# Shaping an antibody against an Ada metal-binding domain

A tryptophan sits in a short helix near the end of this target, with a leucine beside it and charged loops nearby. The target is an Ada DNA repair metal-binding domain-containing protein from Alphaproteobacteria, possibly just one domain of it, and the binder is an antibody Fv. Every structure and binding effect described here is computed, not measured.

Target: MCDDDTRWRAIETCDVKAAGTFVYGRDADRIYHSPICRTRPERDGVRFFDTPEAARQQGFRPCKDCYPDQAAWLAGASRWM

Starting Fv: VH: QVQLVQSGAELKKPGSSVKVSCKASGYTFTRYFMNWVKQAPGQGLEWIGRILPEDGDTHYNQDFKDKATLTVDKSTNTAYMELSSLRSEDTAVYYCARRNLIFLVDWGQGTLVTVSS VL: DIQMTQSPSTLSASVGDRVTITCKASENTRTPLSWYQQKPGKAPKLLIYGNSELYTGVPSRFSGSGSGTDFTLTISSLQPDDFATYYCGQLYDGSITFGQGTKVEVK

The predicted pose of the binder on its target:
Amino acid sequence: MCDDDTRWRAIETCDVKAAGTFVYGRDADRIYHSPICRTRPERDGVRFFDTPEAARQQGFRPCKDCYPDQAAWLAGASRWM
Amino acid sequence: QVQLVQSGAELKKPGSSVKVSCKASGYTFTRYFMNWVKQAPGQGLEWIGRILPEDGDTHYNQDFKDKATLTVDKSTNTAYMELSSLRSEDTAVYYCARRNLIFLVDWGQGTLVTVSS
Amino acid sequence: DIQMTQSPSTLSASVGDRVTITCKASENTRTPLSWYQQKPGKAPKLLIYGNSELYTGVPSRFSGSGSGTDFTLTISSLQPDDFATYYCGQLYDGSITFGQGTKVEVK
């Protein structure tokens, strides 16, 4: 959960347990997503953020499909919500 | 604890309209999509649409885009669904449901709307 | 739009039986699937999310499996409280689609 390779694997596998532990975005559109979002990004274009607030501070906006700020209960330990 | 409390049953005539309410408590109302689901008698679940209370953004099942209108009142933490031009096939129980991520995690008790001549 | 097809539509079973319900999506949406339980006169309740994760308070006799287009809900030993209708559901492109439901009834 704490390094970028682990986070990338969670995106690749659509791991529901990773929801609420990080968000990711792409500089091309500046939209951040939950790891379980339908979006299939290229690894090279992905930035990782520990929290939705960190992503917003970098000018990213939440994806309206997955709306990643909502993940508080899924992880059981999400601290951002 | 999250609660979604819906308005009471409605008996309506064809051609009229109805507005069903869903009052939310126990969570930050503006941060979660509110969804509406139809269940006709003896039938399965059919998703109508959803609204994000924060900005009023809506998305509808194409089958309901000319039937249902979703709104919210942020001051009362209440979501509304209005059904227009009621017909007998609109007879159903209607549920509101809160979405967390991509899952419908909390459901209202349902509102029976009956349309009869 | 996707189609979710459940099998069987109705299932007669006795307490203690192993019950298996399937849900087939018309295409791979790459999004996790949910299962809902609904008892007569009651609202549906979330049972399983993320294909296989039990929601809070759900007994361990329930399990979910599958990926891609083929998903399964299993009740390892059916209890009286489990006679209900079960729906699969999935978010795709901003919309939610449900299977048509599987009624589990007493034999």

Antibody residues are marked HC (heavy chain) or LC (light chain) and numbered sequentially along each chain. Unmarked residues belong to the target.

In the starting model, CDR-H3 lies against W73 and the hydrophobic V16, I36 and L74. The other heavy-chain loops meet K64, Y67 and Q70, while the light chain reaches K17, R38 and R40. Each round is built on and compared with the baseline, the best design so far.

## Round 1: LC G50Y

With LC G50Y, predicted affinity falls. The original CDR-L2 glycine only grazes V16, and the variant cannot be placed reliably on the target. There may be too little room here for an aromatic ring.

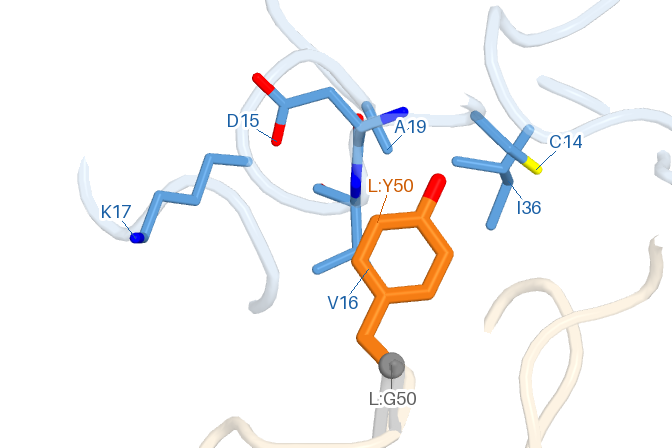
LC G50Y laid onto the baseline pose near C14, V16 and K17, with the old side chain gray, the new one orange and target residues blue. These views use one predicted model apiece and draw its polar contacts as dashes; the discussion ignores those that don't recur across predictions.

## Round 2: HC Y32N, HC N100W, LC G50W, LC Y92D

The variant combining HC Y32N, HC N100W, LC G50W and LC Y92D is predicted to bind worse. It replaces partners of Q70, W73 and R38, and no dependable pose emerges. Bulk at LC 50 is again a suspect, but any of these mutations could be responsible.

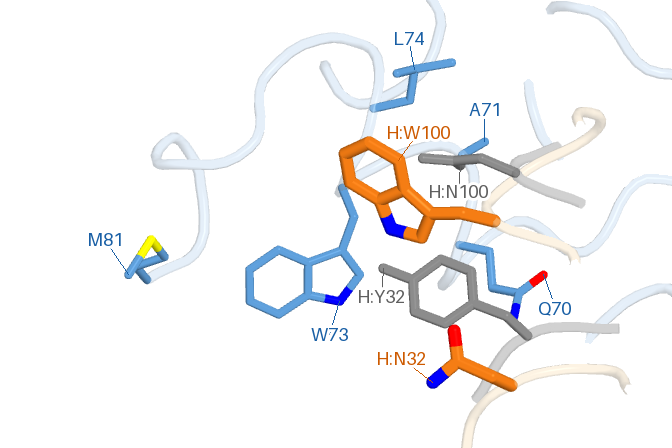
HC N100W and HC Y32N with Q70, W73 and L74.

## Round 3: LC Y55H

LC Y55H leaves predicted affinity about the same, so the baseline stays. The CDR-L2 tyrosine rests against W73, whereas the smaller histidine only brushes it. HC L101 also loses its backbone hydrogen bond to Q70, and HC F103 its contact with L74. These losses appear to cost little in this pose.

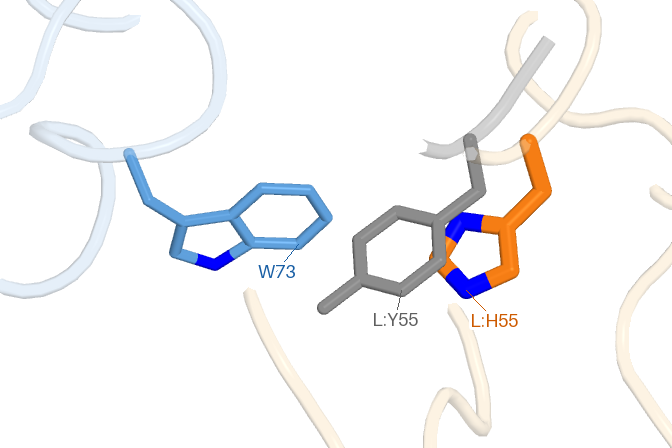
LC Y55H beside W73.

## Round 4: HC Y32I, HC F33S, HC I102P, HC F103P

Together, HC Y32I, HC F33S, HC I102P and HC F103P make the modelled interaction weaker. The original side chains cover Q70, Y67, V16, I36 and L74, and the variant has no convincing placement. Losing aromatic rings removes hydrophobic surface, and consecutive prolines may distort CDR-H3.

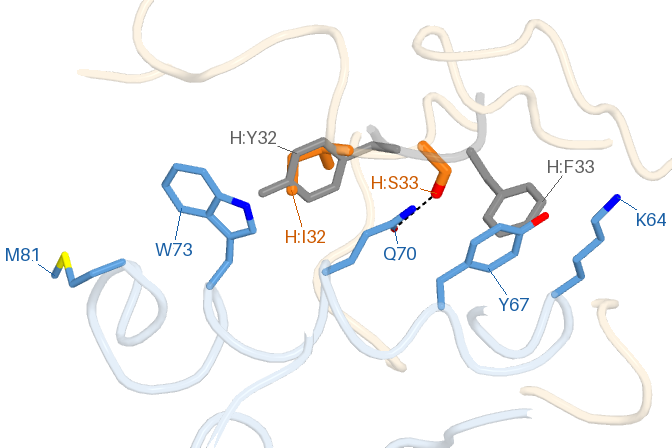
HC F33S and HC Y32I with K64, Y67 and Q70.

## Round 5: LC G94E

Predicted affinity is essentially unchanged by LC G94E, which is not kept. The CDR-L3 glycine hardly reaches D65, while the glutamate lies against it and makes a backbone hydrogen bond. Pairing acid with acid may offset that gain, as may the loosening of HC N100 against W73.

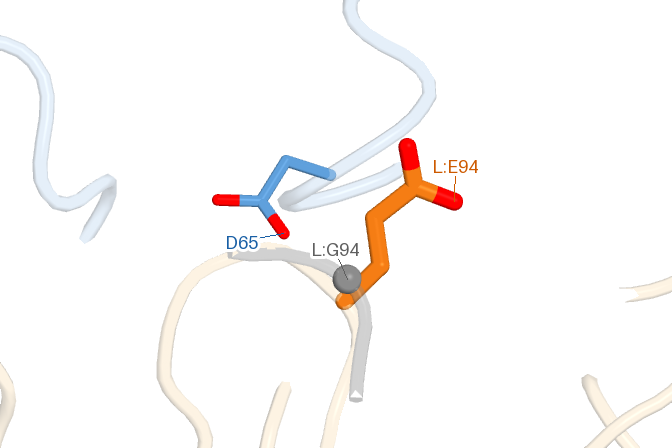
LC G94E beside D65.

## Round 6: HC Y32L, HC R98M, HC N100D, LC P32L

The set HC Y32L, HC R98M, HC N100D and LC P32L is predicted to boost binding, and it becomes the baseline. In CDR-L1, the proline meets only C14, while LC L32 extends to V16 and I36, a plausible hydrophobic fit. HC L32 and HC D100 touch the Q70 to A72 stretch lightly, giving up closer contacts with Q70 and W73 respectively. HC 98 has no lasting target contact before or after.

The pose shifts, bringing HC F33 and HC L52 onto Q70 and breaking the CDR-H2 bonds to K64 and Y67. No single mutation can claim the gain.

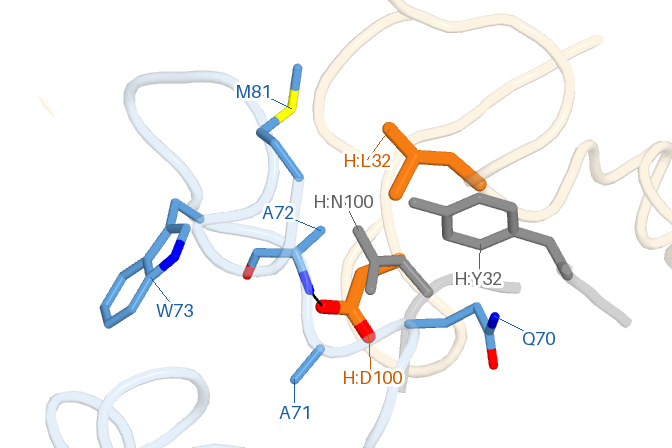
HC N100D and HC Y32L with Q70, A71, A72 and W73.

## Round 7: HC L52W, HC F103I

Predicted affinity drops sharply with HC L52W and HC F103I. In the baseline, HC L52 meets Q70 and HC F103 covers V16 and L74, but the variant's pose is uncertain. Tryptophan may crowd the first site, or isoleucine may underfill the second.

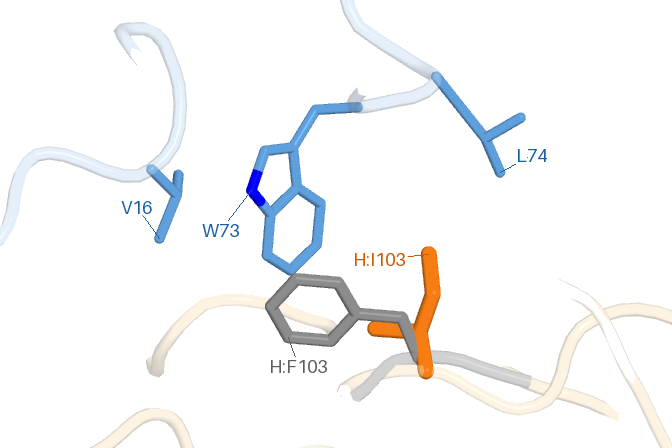
HC F103I with V16, W73 and L74.

## Round 8: HC F103Y, LC Y49Q

Pairing HC F103Y with LC Y49Q makes the modelled interaction much weaker. Both original rings, one in CDR-H3 and one in the light-chain framework, lie on V16 and L74. No trustworthy pose remains, perhaps because a new hydroxyl and an amide suit this greasy patch poorly.

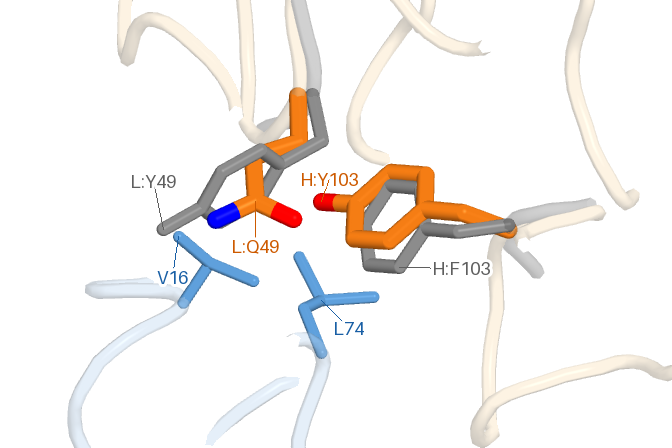
HC F103Y and LC Y49Q laid onto the baseline pose beside V16 and L74.

## Round 9: LC R30W

With LC R30W, predicted affinity rises, and the mutation joins the baseline. The CDR-L1 arginine lies against R38 and R40, close to the positive charge of R40. Tryptophan keeps these contacts without the repulsion, which may help in this setting. Elsewhere, HC D100 gains a hydrogen bond to the L74 backbone, and HC L101 trades Y67 for A19 and I36.

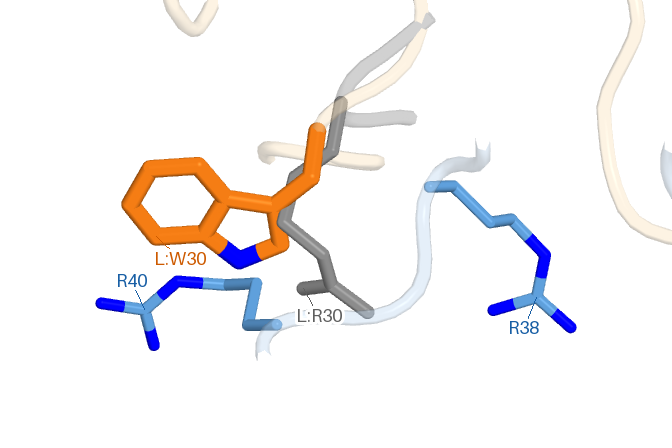
LC R30W with R38 and R40.

## Round 10: LC W30D, LC L32Y

A variant carrying LC W30D and LC L32Y is predicted to bind far worse and has no reliable pose. Aspartate complements R38 and R40 in charge but offers much less surface than tryptophan. Tyrosine may also be too large for the leucine's place against C14 and I36.

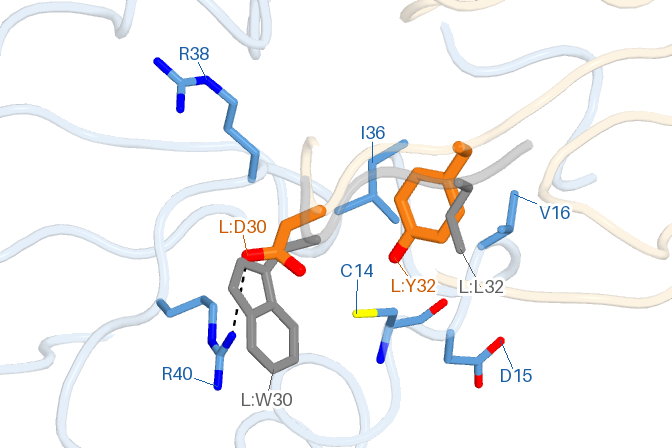
LC L32Y and LC W30D with C14, I36, R38 and R40.

## Round 11: HC R31Y, LC E53W

HC R31Y and LC E53W are predicted to diminish binding greatly. The CDR-H1 side chain moves from M81 to R79. In CDR-L2, tryptophan touches V16 and K17 but cannot keep the glutamate's salt bridge to that lysine. The broken bridge could contribute, as could HC L101 leaving L74.

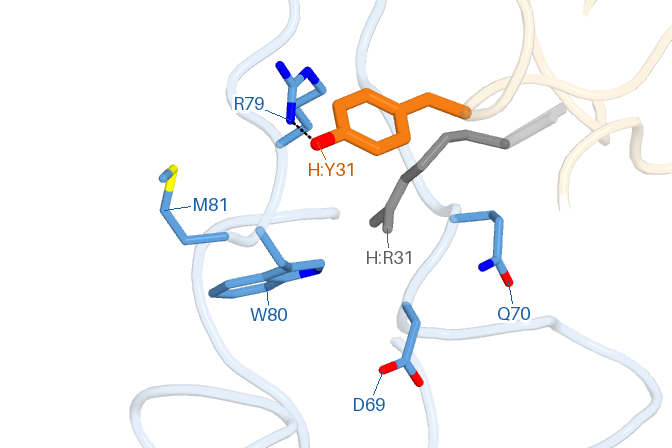
HC R31Y with R79, W80 and M81.

## Round 12: HC D57P, LC L32T

Predicted affinity is far lower with HC D57P and LC L32T, and the complex cannot be modelled with confidence. HC D57 only skims Y67, though proline could disturb CDR-H2. Threonine is shorter and more polar than leucine, so it may cover C14 and I36 poorly.

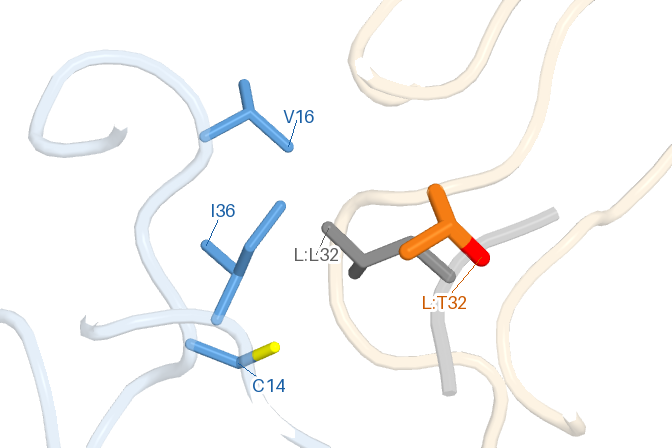
LC L32T with C14, V16 and I36.

## Round 13: HC D100L

On its own, HC D100L makes the modelled interaction weaker. The CDR-H3 aspartate touches A72 and L74 and hydrogen-bonds to the backbone of W73 and L74. Leucine cannot make those bonds and settles against L74, R79 and W80 as the pose shifts.

HC L101, HC F103 and HC V105 all lose L74, and a new salt bridge from HC D106 to R79 does not compensate. The aspartate probably holds the loop in register with the helix.

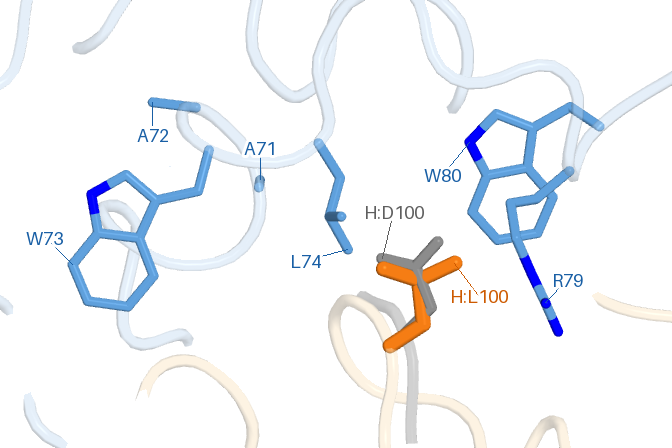
HC D100L with A72, W73, L74, R79 and W80.

## Round 14: LC W30R, LC G94H

The pair LC W30R and LC G94H is predicted to bind better and becomes the baseline. The restored arginine keeps contact with R38 and R40 and hydrogen-bonds to the R38 backbone, despite the like charge. Histidine rests against D65, which glycine scarcely reaches, and HC M98 gains contact with W73.

This design differs from that of round 6 only by LC G94H, so the histidine accounts for the gain over that earlier baseline. It may help by reaching D65 without adding negative charge.

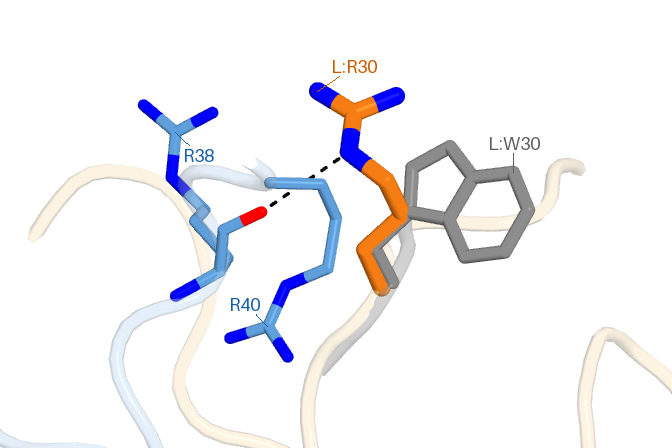
LC W30R with R38 and R40.

## Round 15: HC R99Q

HC R99Q makes little difference to predicted affinity and is set aside. The CDR-H3 arginine is in faint contact with Y67 and Q70, and glutamine with Y67 alone. HC L101 swaps its L74 contact for a backbone hydrogen bond to Q70, and HC I102 reaches Y67. The charge at HC 99 seems dispensable here.

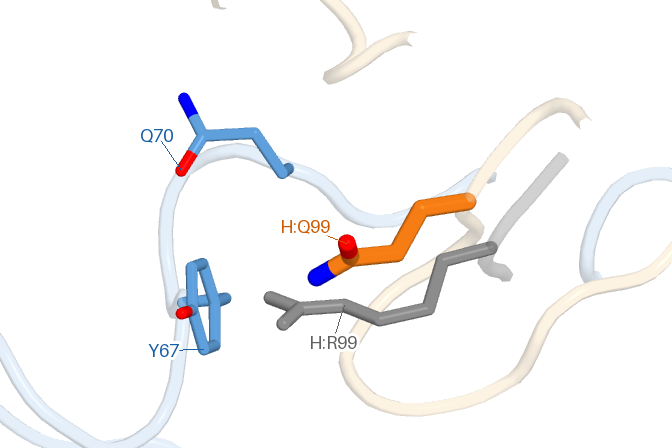
HC R99Q with Y67 and Q70.

## Round 16: LC L91P

Predicted affinity is lower with LC L91P. Neither side chain has a persistent target contact, so the contacts offer no clear explanation. Proline may reshape CDR-L3, since LC D93 gains a salt bridge to R38 while approaching the like-charged D65.

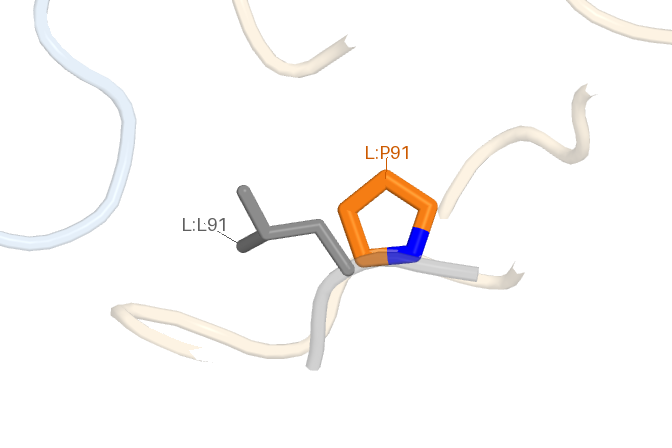
LC L91P, with no target residue close enough to draw.

## Round 17: HC F33L, HC L52R, LC R30K, LC Y92F

With HC F33L, HC L52R, LC R30K and LC Y92F, predicted affinity falls steeply. HC L33 keeps Y67 but loses Q70, and HC R52 lies on Y67 instead of grazing Q70. LC K30 retains R40 but gives up R38 and its backbone hydrogen bond, while LC F92 still meets R38. HC D100 also loses its bond to the A72 backbone. Several small losses may add up.

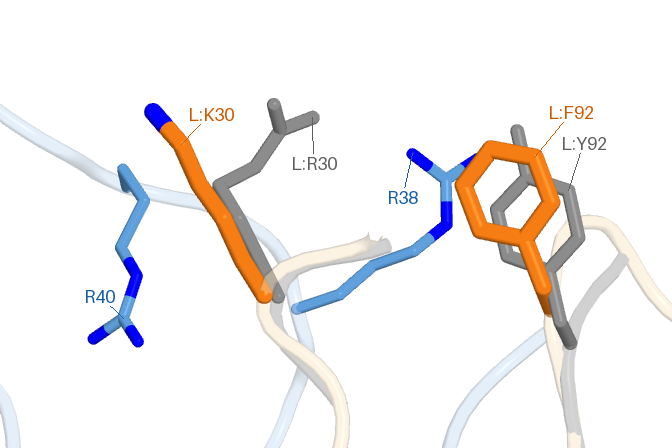
LC R30K and LC Y92F with R38 and R40.

## Round 18: HC G26E, HC R31P, HC D57E, LC D93R

The combination of HC G26E, HC R31P, HC D57E and LC D93R is predicted to diminish binding. HC E57 gains a salt bridge to K64 and a hydrogen bond to Y67. HC P31 exchanges a bond to the D69 backbone for a backbone bond to Q70 and contact with M81.

However, LC R93 brings positive charge near R38, and HC E26 loses the glycine's light touch on W73. HC V2 and HC M98 also leave W73, as HC L32 and HC R99 move onto it. Repulsion and rearrangement may outweigh the new bonds.

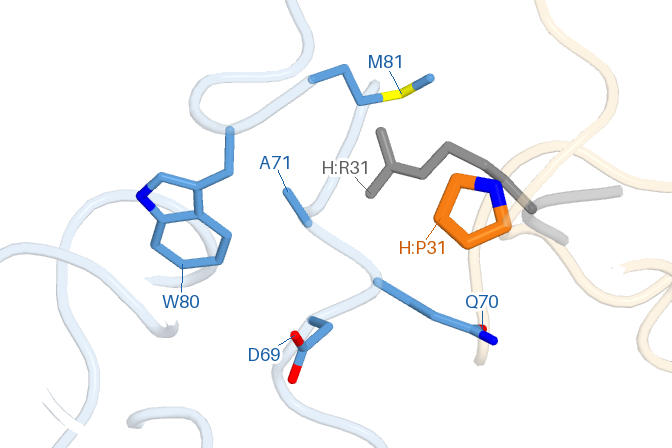
HC R31P with D69, Q70 and M81.

## What the target wants from a binder

The best design is the baseline from round 14, carrying HC Y32L, HC R98M, HC N100D, LC P32L and LC G94H. It is predicted to bind far better than the start, with moderate confidence in the modelled interface.

Final Fv: VH: QVQLVQSGAELKKPGSSVKVSCKASGYTFTRLFMNWVKQAPGQGLEWIGRILPEDGDTHYNQDFKDKATLTVDKSTNTAYMELSSLRSEDTAVYYCAMRDLIFLVDWGQGTLVTVSS VL: DIQMTQSPSTLSASVGDRVTITCKASENTRTLLSWYQQKPGKAPKLLIYGNSELYTGVPSRFSGSGSGTDFTLTISSLQPDDFATYYCGQLYDHSITFGQGTKVEVK

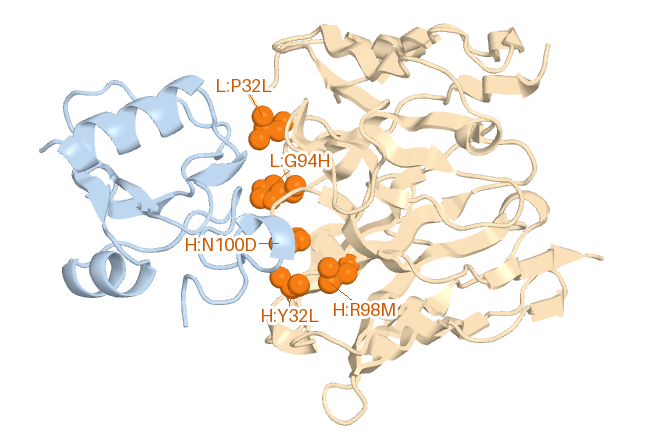
The final complex, with the target pale blue, the binder pale orange and side chains that differ from the start as orange spheres.

The predictions favor hydrophobic cover for C14, V16, I36 and L74: aromatic rings at HC F103 and LC Y49, and aliphatic side chains at HC L101, HC I102, HC V105 and LC L32. HC V2, HC Y27 and HC M98 surround W73, while HC F33 covers Y67 and Q70. Support for these choices comes from modelled contacts and grouped mutations.

The clearest single preferences are aspartate over leucine at HC 100, where it bonds to the backbone from A72 to L74, and histidine over glycine at LC 94, beside D65. The models also favor a large side chain, arginine or tryptophan, at LC 30 against R38 and R40, and they retain LC E53 opposite K17.

The predictions argue against bulky rings at LC 50 and proline at LC 91. Less directly, they discourage polar substitutions over V16 and L74, and replacing leucine at LC 32 with tyrosine or threonine.